Interviewer: The target is a (2Fe-2S)-binding protein: MNAVIQINSADAREYVRGDDGWFAIGSLDEVFGARACRGIDIEGVKIGLFRVDDEIHALDDICTHGAALLSDGEFEGHEVECPLHAGLVDVRTGRALAAPVSRDTRHHETRVEADVLFVRVQP

The starting antibody Fv, numbered sequentially along each chain, is: VH: QVQLVQSGAEVKKPGASVKVSCKASGYTFTRFFIHWVRQAPGQGLEWMGRILPYHGKTKYAPRLQDRVTMTRDTSTSTVYMELSSLRSEDTAVYYCARPDDDSSSFLYWGQGTTVTVSS VL: DVVMTQSPLSLPVTLGQPASISCKSSQSLLSKYGHTGLNWFQQRPGQSPRRLIYEVSNRSSGVPDRFSGSGSGTDFTLKISRVEAEDVGVYYCMQLYQPPYTFGQGTRLEIK

A model of the two together, with the target as the first chain:
């Protein structure tokens, strides 16, 4: 297929790595607003952020089946559907739930402190 | 070898309901959507909806959403499509179909179930 | 809903001659990721539909190379380079871009 058209590439924020390796992303309101999910870019790694009740989960945003962004897909509960071929991923763990997604998606650590979201990108 | 085997033909009266089964084998049942498509005599194909057996969530064609219900039984690897308040226009062959491993395109099809609605 | 329009609806063809079927969508089927959700199915008399082509031009396993698909955006074509007797049936295009998924009306191919 042709080159991936990047959605959310307009996120021009440069996130600053803390001394402990965590990136401060922003307040929950700044990150999500009224949305339940959103894509960001941390040092070239495309990350999808997903809000499930009081929890925030971070996955690689690039679908493991094809060059599409999970954060552009249909998101309901704790499941996101890749917008390209409807493969399904559990955002809490990155586990592949439905074909054509067959490989798990890399999950990144998150924490929220004083209403600020932090992400630790896994290697 | 993926197989989708459907229940036998049905004859119904207007106002009744019909429930068609589709038994899946040869793959991990919970990991693939099952779609339902029908075809009235001499007519084209109409997508009715889909179900993911993992959790049973559905998406229905808007024209049918008030009359169609799709369910599944993971213990028997079977999906069901029920259409209520039958009309003569519901006379059709009903197919279940499963997507390709690598795309959303319908690669595997059941043999079809003829439902005839007549007074 | 995305409307899929096929032409011709009836296509009589001499054995060994080419056949061409047009399918037009009411909106572009091109995703922002460069994929196009256009598929072709063949239905022989008395049989279930059989997938021929997926994502515009990819031939399914076991489909003869005399079948090819092409097109982009809203305009798509299925071609049969040399029609054989076994090709008799109805051909449907289908969009898998957005629900409700929709089929063209079908093109009945027959040998004249």
């Amino acid at each position: 297929m042709n080159a991936v058209i990047q959605i959310n590439s307009a996120d021009a924020r440069e996130y600053v790595r803390g001394d402990d390796g965590w990136f401060a992303i922003g307040s929950l309101d700044e990150v999500f607003g009224a949305r339940a999910c959103r894509g960001i870019d941390i040092e070239g790694v495309k990350i999808g952020l997903f809000r499930v009740d009081d929890e925030i989960h971070a996955l690689d945003d690039i679908c493991t089946h094809g060059a599409a962004l999970l954060s552009d897909g249909e998101f309901e509960g704790h499941e996101v559907e890749c917008p390209l071929h409807a493969g399904l991923v559990d955002v809490r763990t990155g586990r592949a739930l439905a074909a054509p997604v067959s490989r798990d998606t890399r999950h990144h650590e998150t924490r929220v402190e004083a209403d600020v979201l932090f992400v630790r990108v896994q290697p | 070898q993926v197989q989708l085997v459907q229940s036998g033909a049905e004859v119904k009266k207007p106002g009744a309901s019909v429930k068609v089964s589709c038994k899946a084998s040869g793959y991990t049942f919970t990991r693939f959507f099952i779609h339902w498509v029908r075809q009235a005599p001499g007519q084209g194909l109409e997508w009715m909806g889909r179900i993911l057996p993992y959790h049973g969530k559905t998406k229905y064609a808007p024209r049918l959403q008030d009359r169609v219900t799709m369910t599944r039984d993971t213990s028997t690897s079977t999906v069901y499509m029920e259409l209520s308040s039958l009309r003569s226009e519901d006379t059709a062959v009903y197919y279940c179909a499963r997507p390709d491993d690598d795309s959303s395109s319908f690669l595997y099809w059941g043999q079809g179930t003829t439902v005839t609605v007549s007074s | 809903d995305v409307v899929m329009t096929q032409s011709p609806l009836s296509l009589p063809v001499t054995l060994g001659q080419p056949a061409s079927i047009s399918c037009k969508s009411s909106q572009s089927l091109l995703s922002k990721y460069g994929h196009t959700g256009l598929n072709w199915f063949q239905q022989r008399p008395g049989q279930s539909p059989r997938r021929l082509i997926y994502e515009v031009s990819n031939r399914s396993s076991g489909v003869p190379d005399r079948f090819s698909g092409s097109g982009s955006g809203t305009d798509f074509t299925l071609k049969i380079s040399r029609v054989e007797a076994e090709d008799v049936g109805v051909y449907y295009c289908m969009q898998l871009y957005q629900p409700p998924y929709t089929f063209g009306q079908g093109t009945r191919l027959e040998i004249k």

Designer: Every structure and binding outcome here is a prediction, with no experimental measurement behind it.

Interviewer: Would the first trial, VH S103T with VH S104N, count as affinity-maturing?

Designer: Yes, it is predicted to mature affinity, and it becomes the working design. In CDR-H3, serine 103 only grazes target H85 and P100, whereas threonine, with its extra methyl group, rests against H85. VH 104 lies against that histidine both before and after. Closer packing may explain the gain, though neither mutation is tested alone.

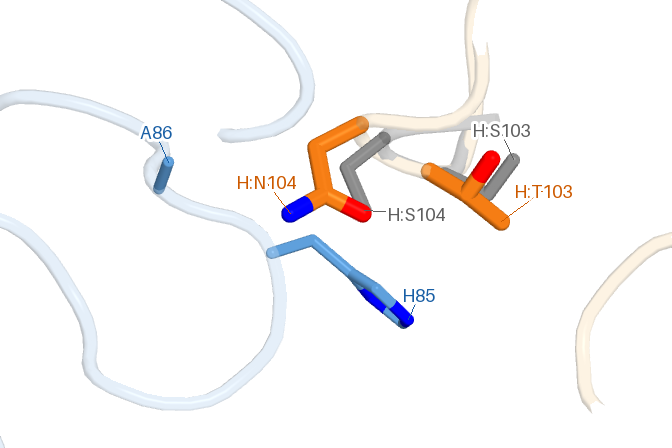
VH S103T and S104N beside target H85 and A86, with old side chains gray, new ones orange and target residues blue. Dashes in these pictures mark polar contacts in a single prediction; the text follows the consensus of the predictions, so the two can differ.

Interviewer: Should I expect VH L52I with VH D102L to leave binding intact, or change it?

Designer: Expect a change for the worse, so neither is kept. CDR-H2 residue 52 shifts from target A98 to L88. VH 102 keeps its backbone hydrogen bond to target H65 and adds one to H85. VH N104 trades its packing against target H85 for a bond to that residue's backbone and contact with P100, while VH K57 loses its salt bridge to target E79. The new bonds apparently don't repay the losses.

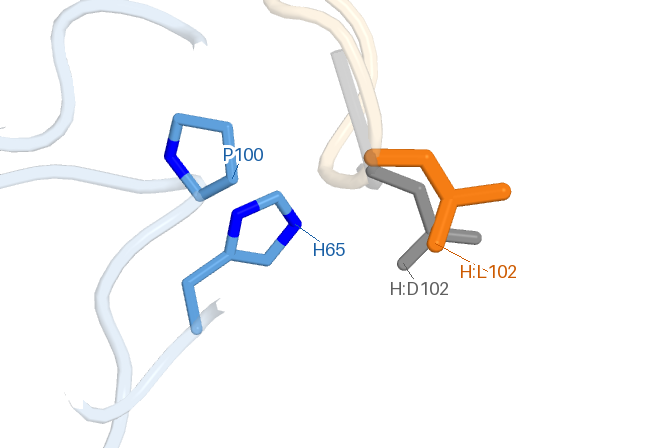
VH D102L with target H65 and P100.

Interviewer: Suppose VH Y54N and VL L30K were present. Would this be a poorer binder?

Designer: No, it is modelled as about as good as before, and the working design stands. The shorter asparagine in CDR-H2 gives up the tyrosine's contact with target L97, which suggests that contact is dispensable. VL 30, in CDR-L1, has no lasting contact either way.

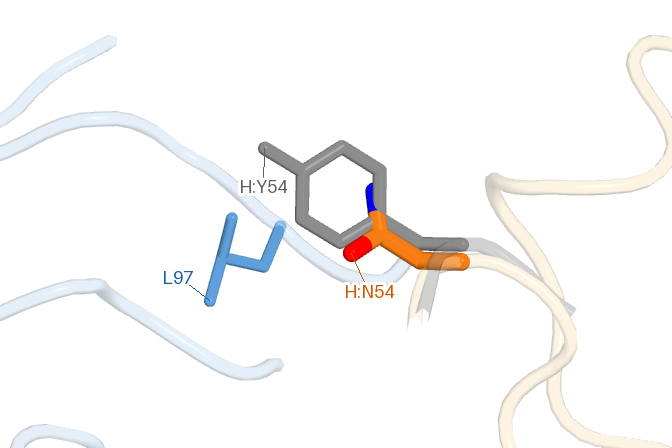
VH Y54N with target L97.

Interviewer: Does VH T58A with VL G34D do anything to binding at all?

Designer: Yes, it strengthens predicted binding, and both join the working design. Neither position, in CDR-H2 and CDR-L1 respectively, steadily touches the target before or after. However, neighbouring VL H35 now lies against target H85 and hydrogen-bonds to it, so the benefit may come indirectly from loop positioning.

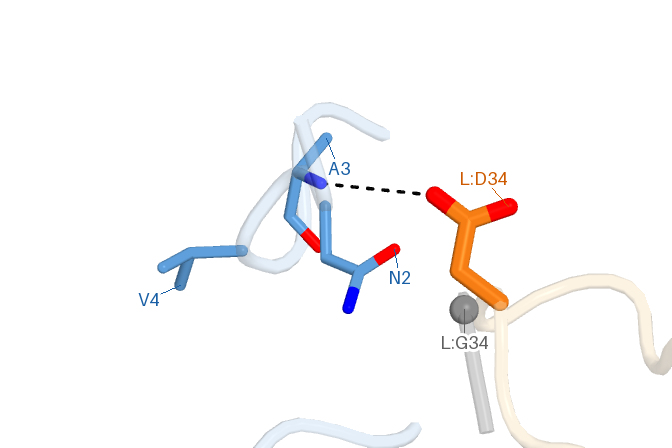
VL G34D with target N2, A3 and V4.

Interviewer: Does binding get worse or better with VH L52I and VL E55I?

Designer: Much worse, the prediction says, and both are dropped. VH 52 keeps target A98 but loses L97, which the leucine reaches in the working design. In CDR-L2, glutamate 55 hydrogen-bonds to target H85 and sits against it, while isoleucine cannot make that bond and hardly reaches the ring. Losing this polar partner is a plausible cause, though the two effects aren't separated.

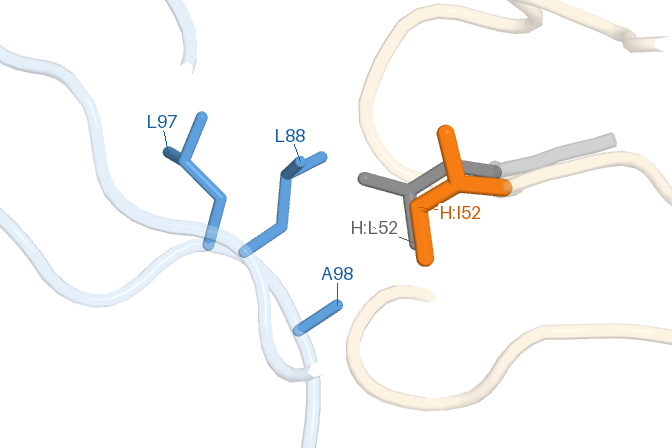
VH L52I with target L88, L97 and A98.

Interviewer: Would VH R31K and L52F, together with VL G37S and P99K, mature affinity?

Designer: Yes, computed affinity improves, and all four carry forward. In CDR-L3, lysine 99 forms salt bridges with target E74 and E81, where proline had no stable contact. The larger VH F52 adds target L88 to L97 and A98. VH F33 also gains target L88, and VH K59 bridges to target E74.

There are losses too. In CDR-H1, K31 keeps a backbone bond to target A99 but lacks arginine's bonds to the A96 and V101 backbones, and VH Y54 slips away from target L97. VL 37 makes no firm contact as either residue. The charge pairing and broader hydrophobic cover look helpful, but the credit belongs to the set.

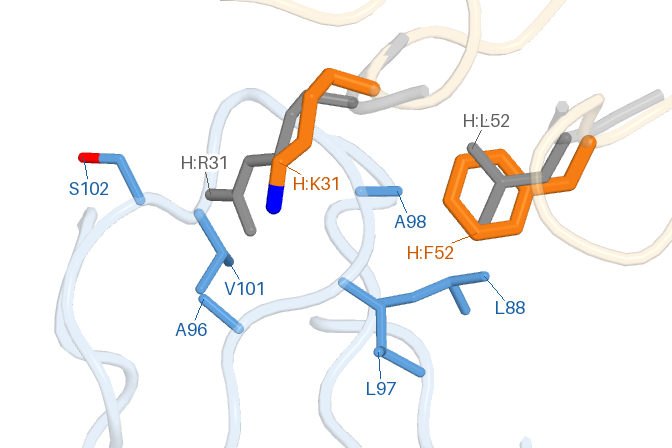
VH R31K and L52F with target L88, A96, L97, A98 and V101.

Interviewer: Should I expect VH K31S with VH F33Y to leave binding intact?

Designer: No, it changes for the worse in the prediction, so the working design stays. Of these CDR-H1 residues, serine 31 retains the backbone bond to target A99. Tyrosine 33 keeps target A98 but exchanges L88 for A86, whose backbone it hydrogen-bonds. Perhaps a hydroxyl suits this nonpolar patch poorly, although the serine may contribute.

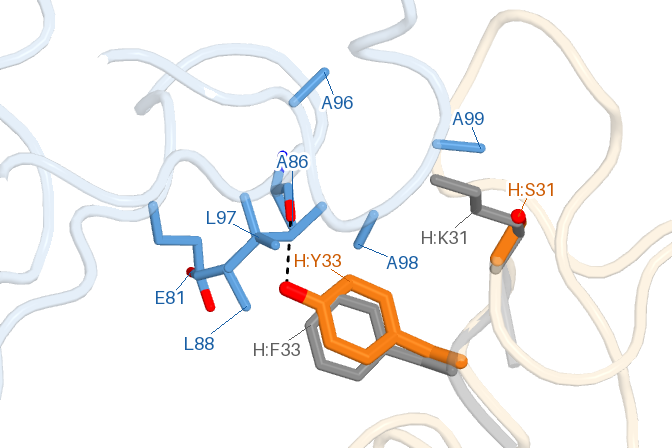
VH F33Y and K31S with target A86, L88, A98 and A99.

Interviewer: Suppose VH H55N and VH T103D were present. Would the binder be poorer?

Designer: Yes, it is predicted to be poorer, and neither is adopted. Asparagine 55 in CDR-H2 preserves the hydrogen bond to target E79 but loses the ring's packing there. Aspartate 103 replaces packing against target H85 with a hydrogen bond. Both give up close surface contact, which polar bonds alone may not make good.

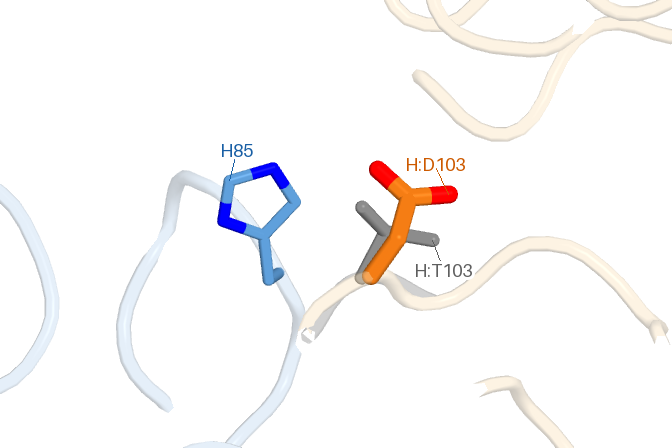
VH T103D with target H85.

Interviewer: Does combining VH F33M, R50H, F52I and D102S do anything to binding?

Designer: Yes, it greatly weakens modelled binding, and the set is discarded. CDR-H2 arginine 50 forms a salt bridge with target E81, which the shorter, mostly neutral histidine scarcely reaches. VH 33 loses target L88, and VH 52 loses target L97 and A98. VH 102 adds a backbone bond to target H85, and VH Y54 and K57 regain target L97 and E79 respectively. The lost charge pair and thinner packing probably outweigh those gains.

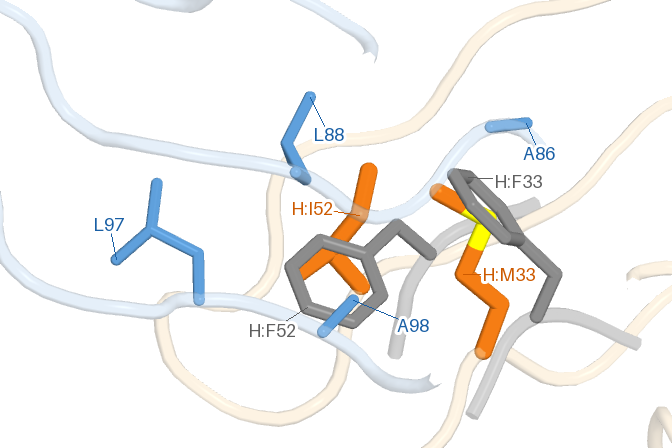
VH F52I and F33M with target A86, L88, L97 and A98.

Interviewer: Is binding worse or better with VH K31L and VL Y101R?

Designer: Worse, by prediction, so both are left out. Leucine 31 keeps the backbone bond to target A99, and CDR-L3 residue 101 only brushes target E81 as either tyrosine or arginine. The contacts don't explain this result.

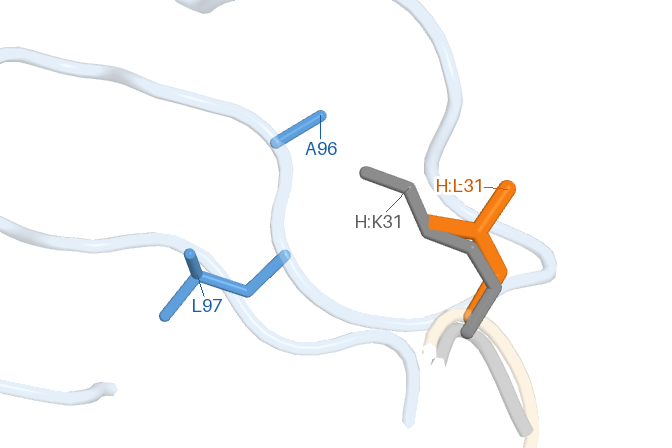
VH K31L with target A96 and L97.

Interviewer: Would VH R50L with VL H35N be an affinity-maturing change?

Designer: No, it sharply erodes predicted affinity, and the working design is unchanged. Leucine 50 has no charge to pair with target E81, and that contact disappears. Asparagine 35 stays against target L84 and bonds to its backbone, but loses the hydrogen bond to H85. Either loss could matter.

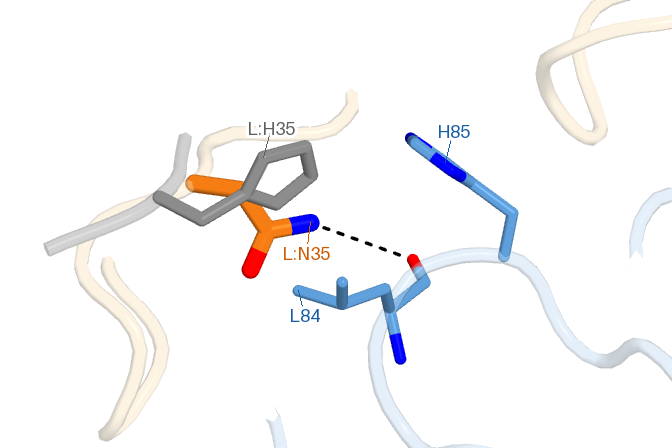
VL H35N with target L84 and H85.

Interviewer: Should I expect VH R50D with VL E55L to preserve binding, or change it?

Designer: Expect a large change for the worse, so neither carries forward. Aspartate 50 removes the bridge to target E81 and brings negative charge toward an acidic patch. The bridges from VH K59 to target E74, and from VL K99 to target E74 and E81, go too. Leucine 55 touches target H85 but cannot replace glutamate's hydrogen bond. VH K31 and Y54 pick up target A96 and L97 respectively, apparently too little to offset the disrupted polar network.

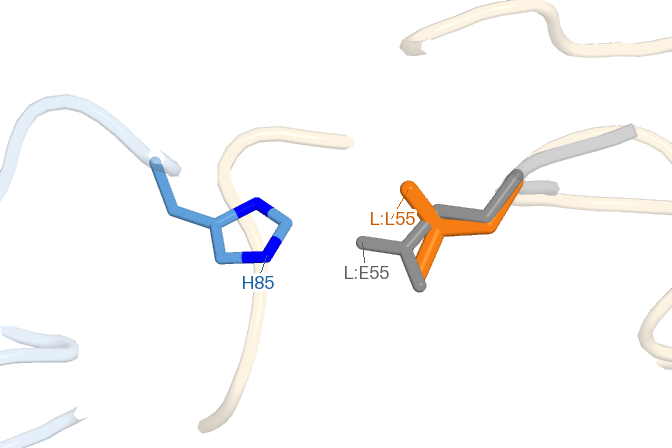
VL E55L with target H85.

Interviewer: Suppose VH T30N and VH Y54K were present. Would binding suffer?

Designer: No, it is computed to be about as good as before, and the working design stands. Both positions, in CDR-H1 and CDR-H2, merely skim target L97 before and after, which fits a tolerant edge of the interface.

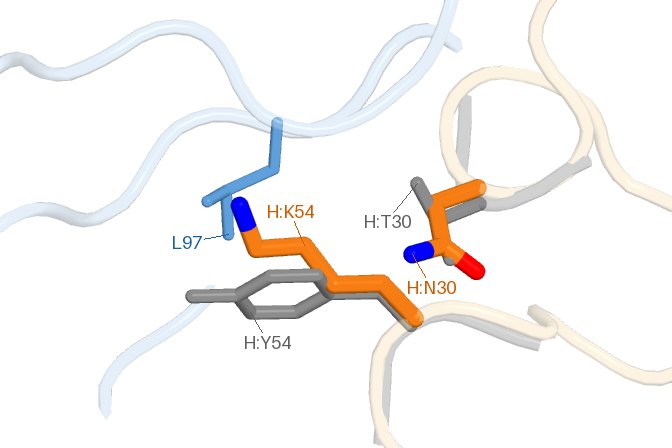
VH Y54K and T30N with target L97.

Interviewer: Does VH F52V with VH K59R do anything at all?

Designer: Not really, it is predicted to be neutral and isn't adopted. The small valine keeps target L88 but loses L97 and A98. Arginine 59, also in CDR-H2, keeps the bridge to target E74 and switches from E81 to E76. Meanwhile VH Y54 gains target R95 and L97. These shifts may cancel out, so phenylalanine 52 isn't indispensable.

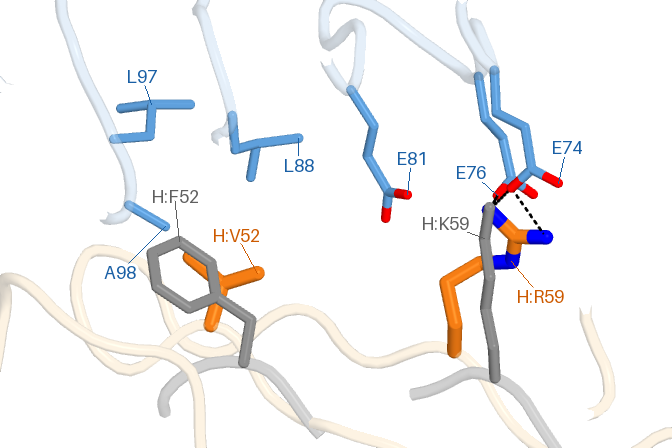
VH K59R and F52V with target E74, E76, E81, L88, L97 and A98.

Interviewer: Does binding get worse or better with VH K31F, D101V and N104H plus VL Y33I?

Designer: Far worse, according to the prediction, and none is kept. VL Y33 in CDR-L1 nestles among target I5, I7, A68, L69, D72, P83 and L84, hydrogen-bonding to D72 and the L69 backbone. Isoleucine, lacking both ring and hydroxyl, retains only target A68 and L84.

The VH contacts change less. Residue 31 keeps its backbone bond, 101 remains marginal, 104 adds target A86 to H85, and D102 gains a backbone bond to target H85. The lost tyrosine is the likeliest cause, though it isn't isolated.

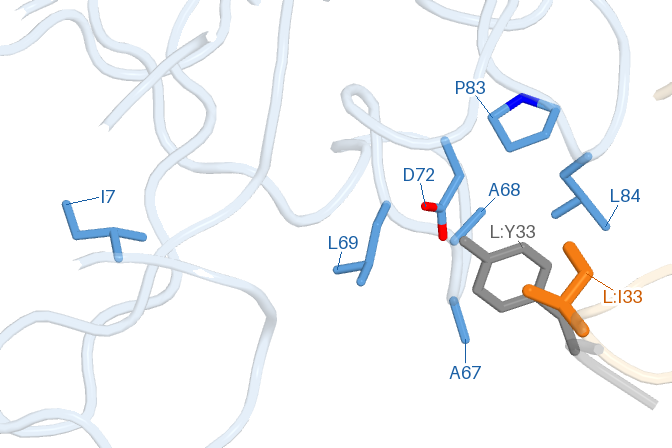
VL Y33I with target I7, A68, L69, D72, P83 and L84.

Interviewer: Which design ranks best overall?

Designer: The working design carrying VH R31K, L52F, T58A, S103T and S104N with VL G34D, G37S and P99K. It is predicted to bind far better than the start, with a confidently modelled interface: VH: QVQLVQSGAEVKKPGASVKVSCKASGYTFTKFFIHWVRQAPGQGLEWMGRIFPYHGKAKYAPRLQDRVTMTRDTSTSTVYMELSSLRSEDTAVYYCARPDDDTNSFLYWGQGTTVTVSS VL: DVVMTQSPLSLPVTLGQPASISCKSSQSLLSKYDHTSLNWFQQRPGQSPRRLIYEVSNRSSGVPDRFSGSGSGTDFTLKISRVEAEDVGVYYCMQLYQKPYTFGQGTRLEIK

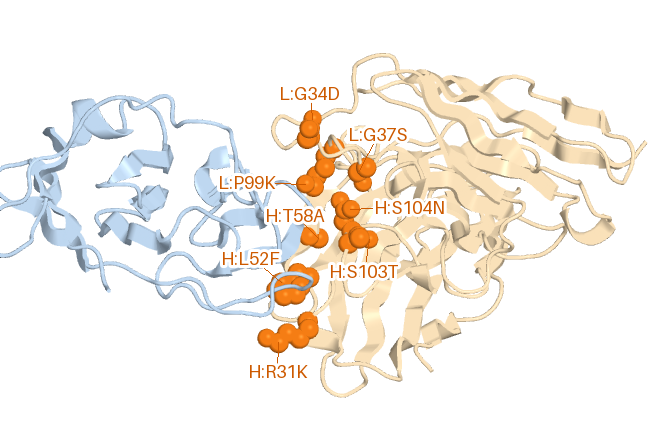
The whole final complex, with the target pale blue, the binder pale orange and side chains that differ from the start as orange spheres.

Interviewer: What does this target want from a binder?

Designer: The predictions favor positive side chains at VH 50, VH 59 and VL 99, facing target E74 and E81. They favor hydrophobic ones at VH 33 and 52 over target L88, L97 and A98, with some latitude in size at 52. Around target H85, they favor hydrogen-bonding partners at VL E55 and H35, and packing from VH T103 and N104. They also favor keeping tyrosine at VL 33, by target L69 and D72, and histidine at VH 55, against target E79. VH 30 and 54 look tolerant.

Because the mutations come in groups, these preferences are inferences. Still, every large predicted loss includes a change worth avoiding: removing the positive charge at VH 50, making VL 55 hydrophobic, or taking the tyrosine from VL 33.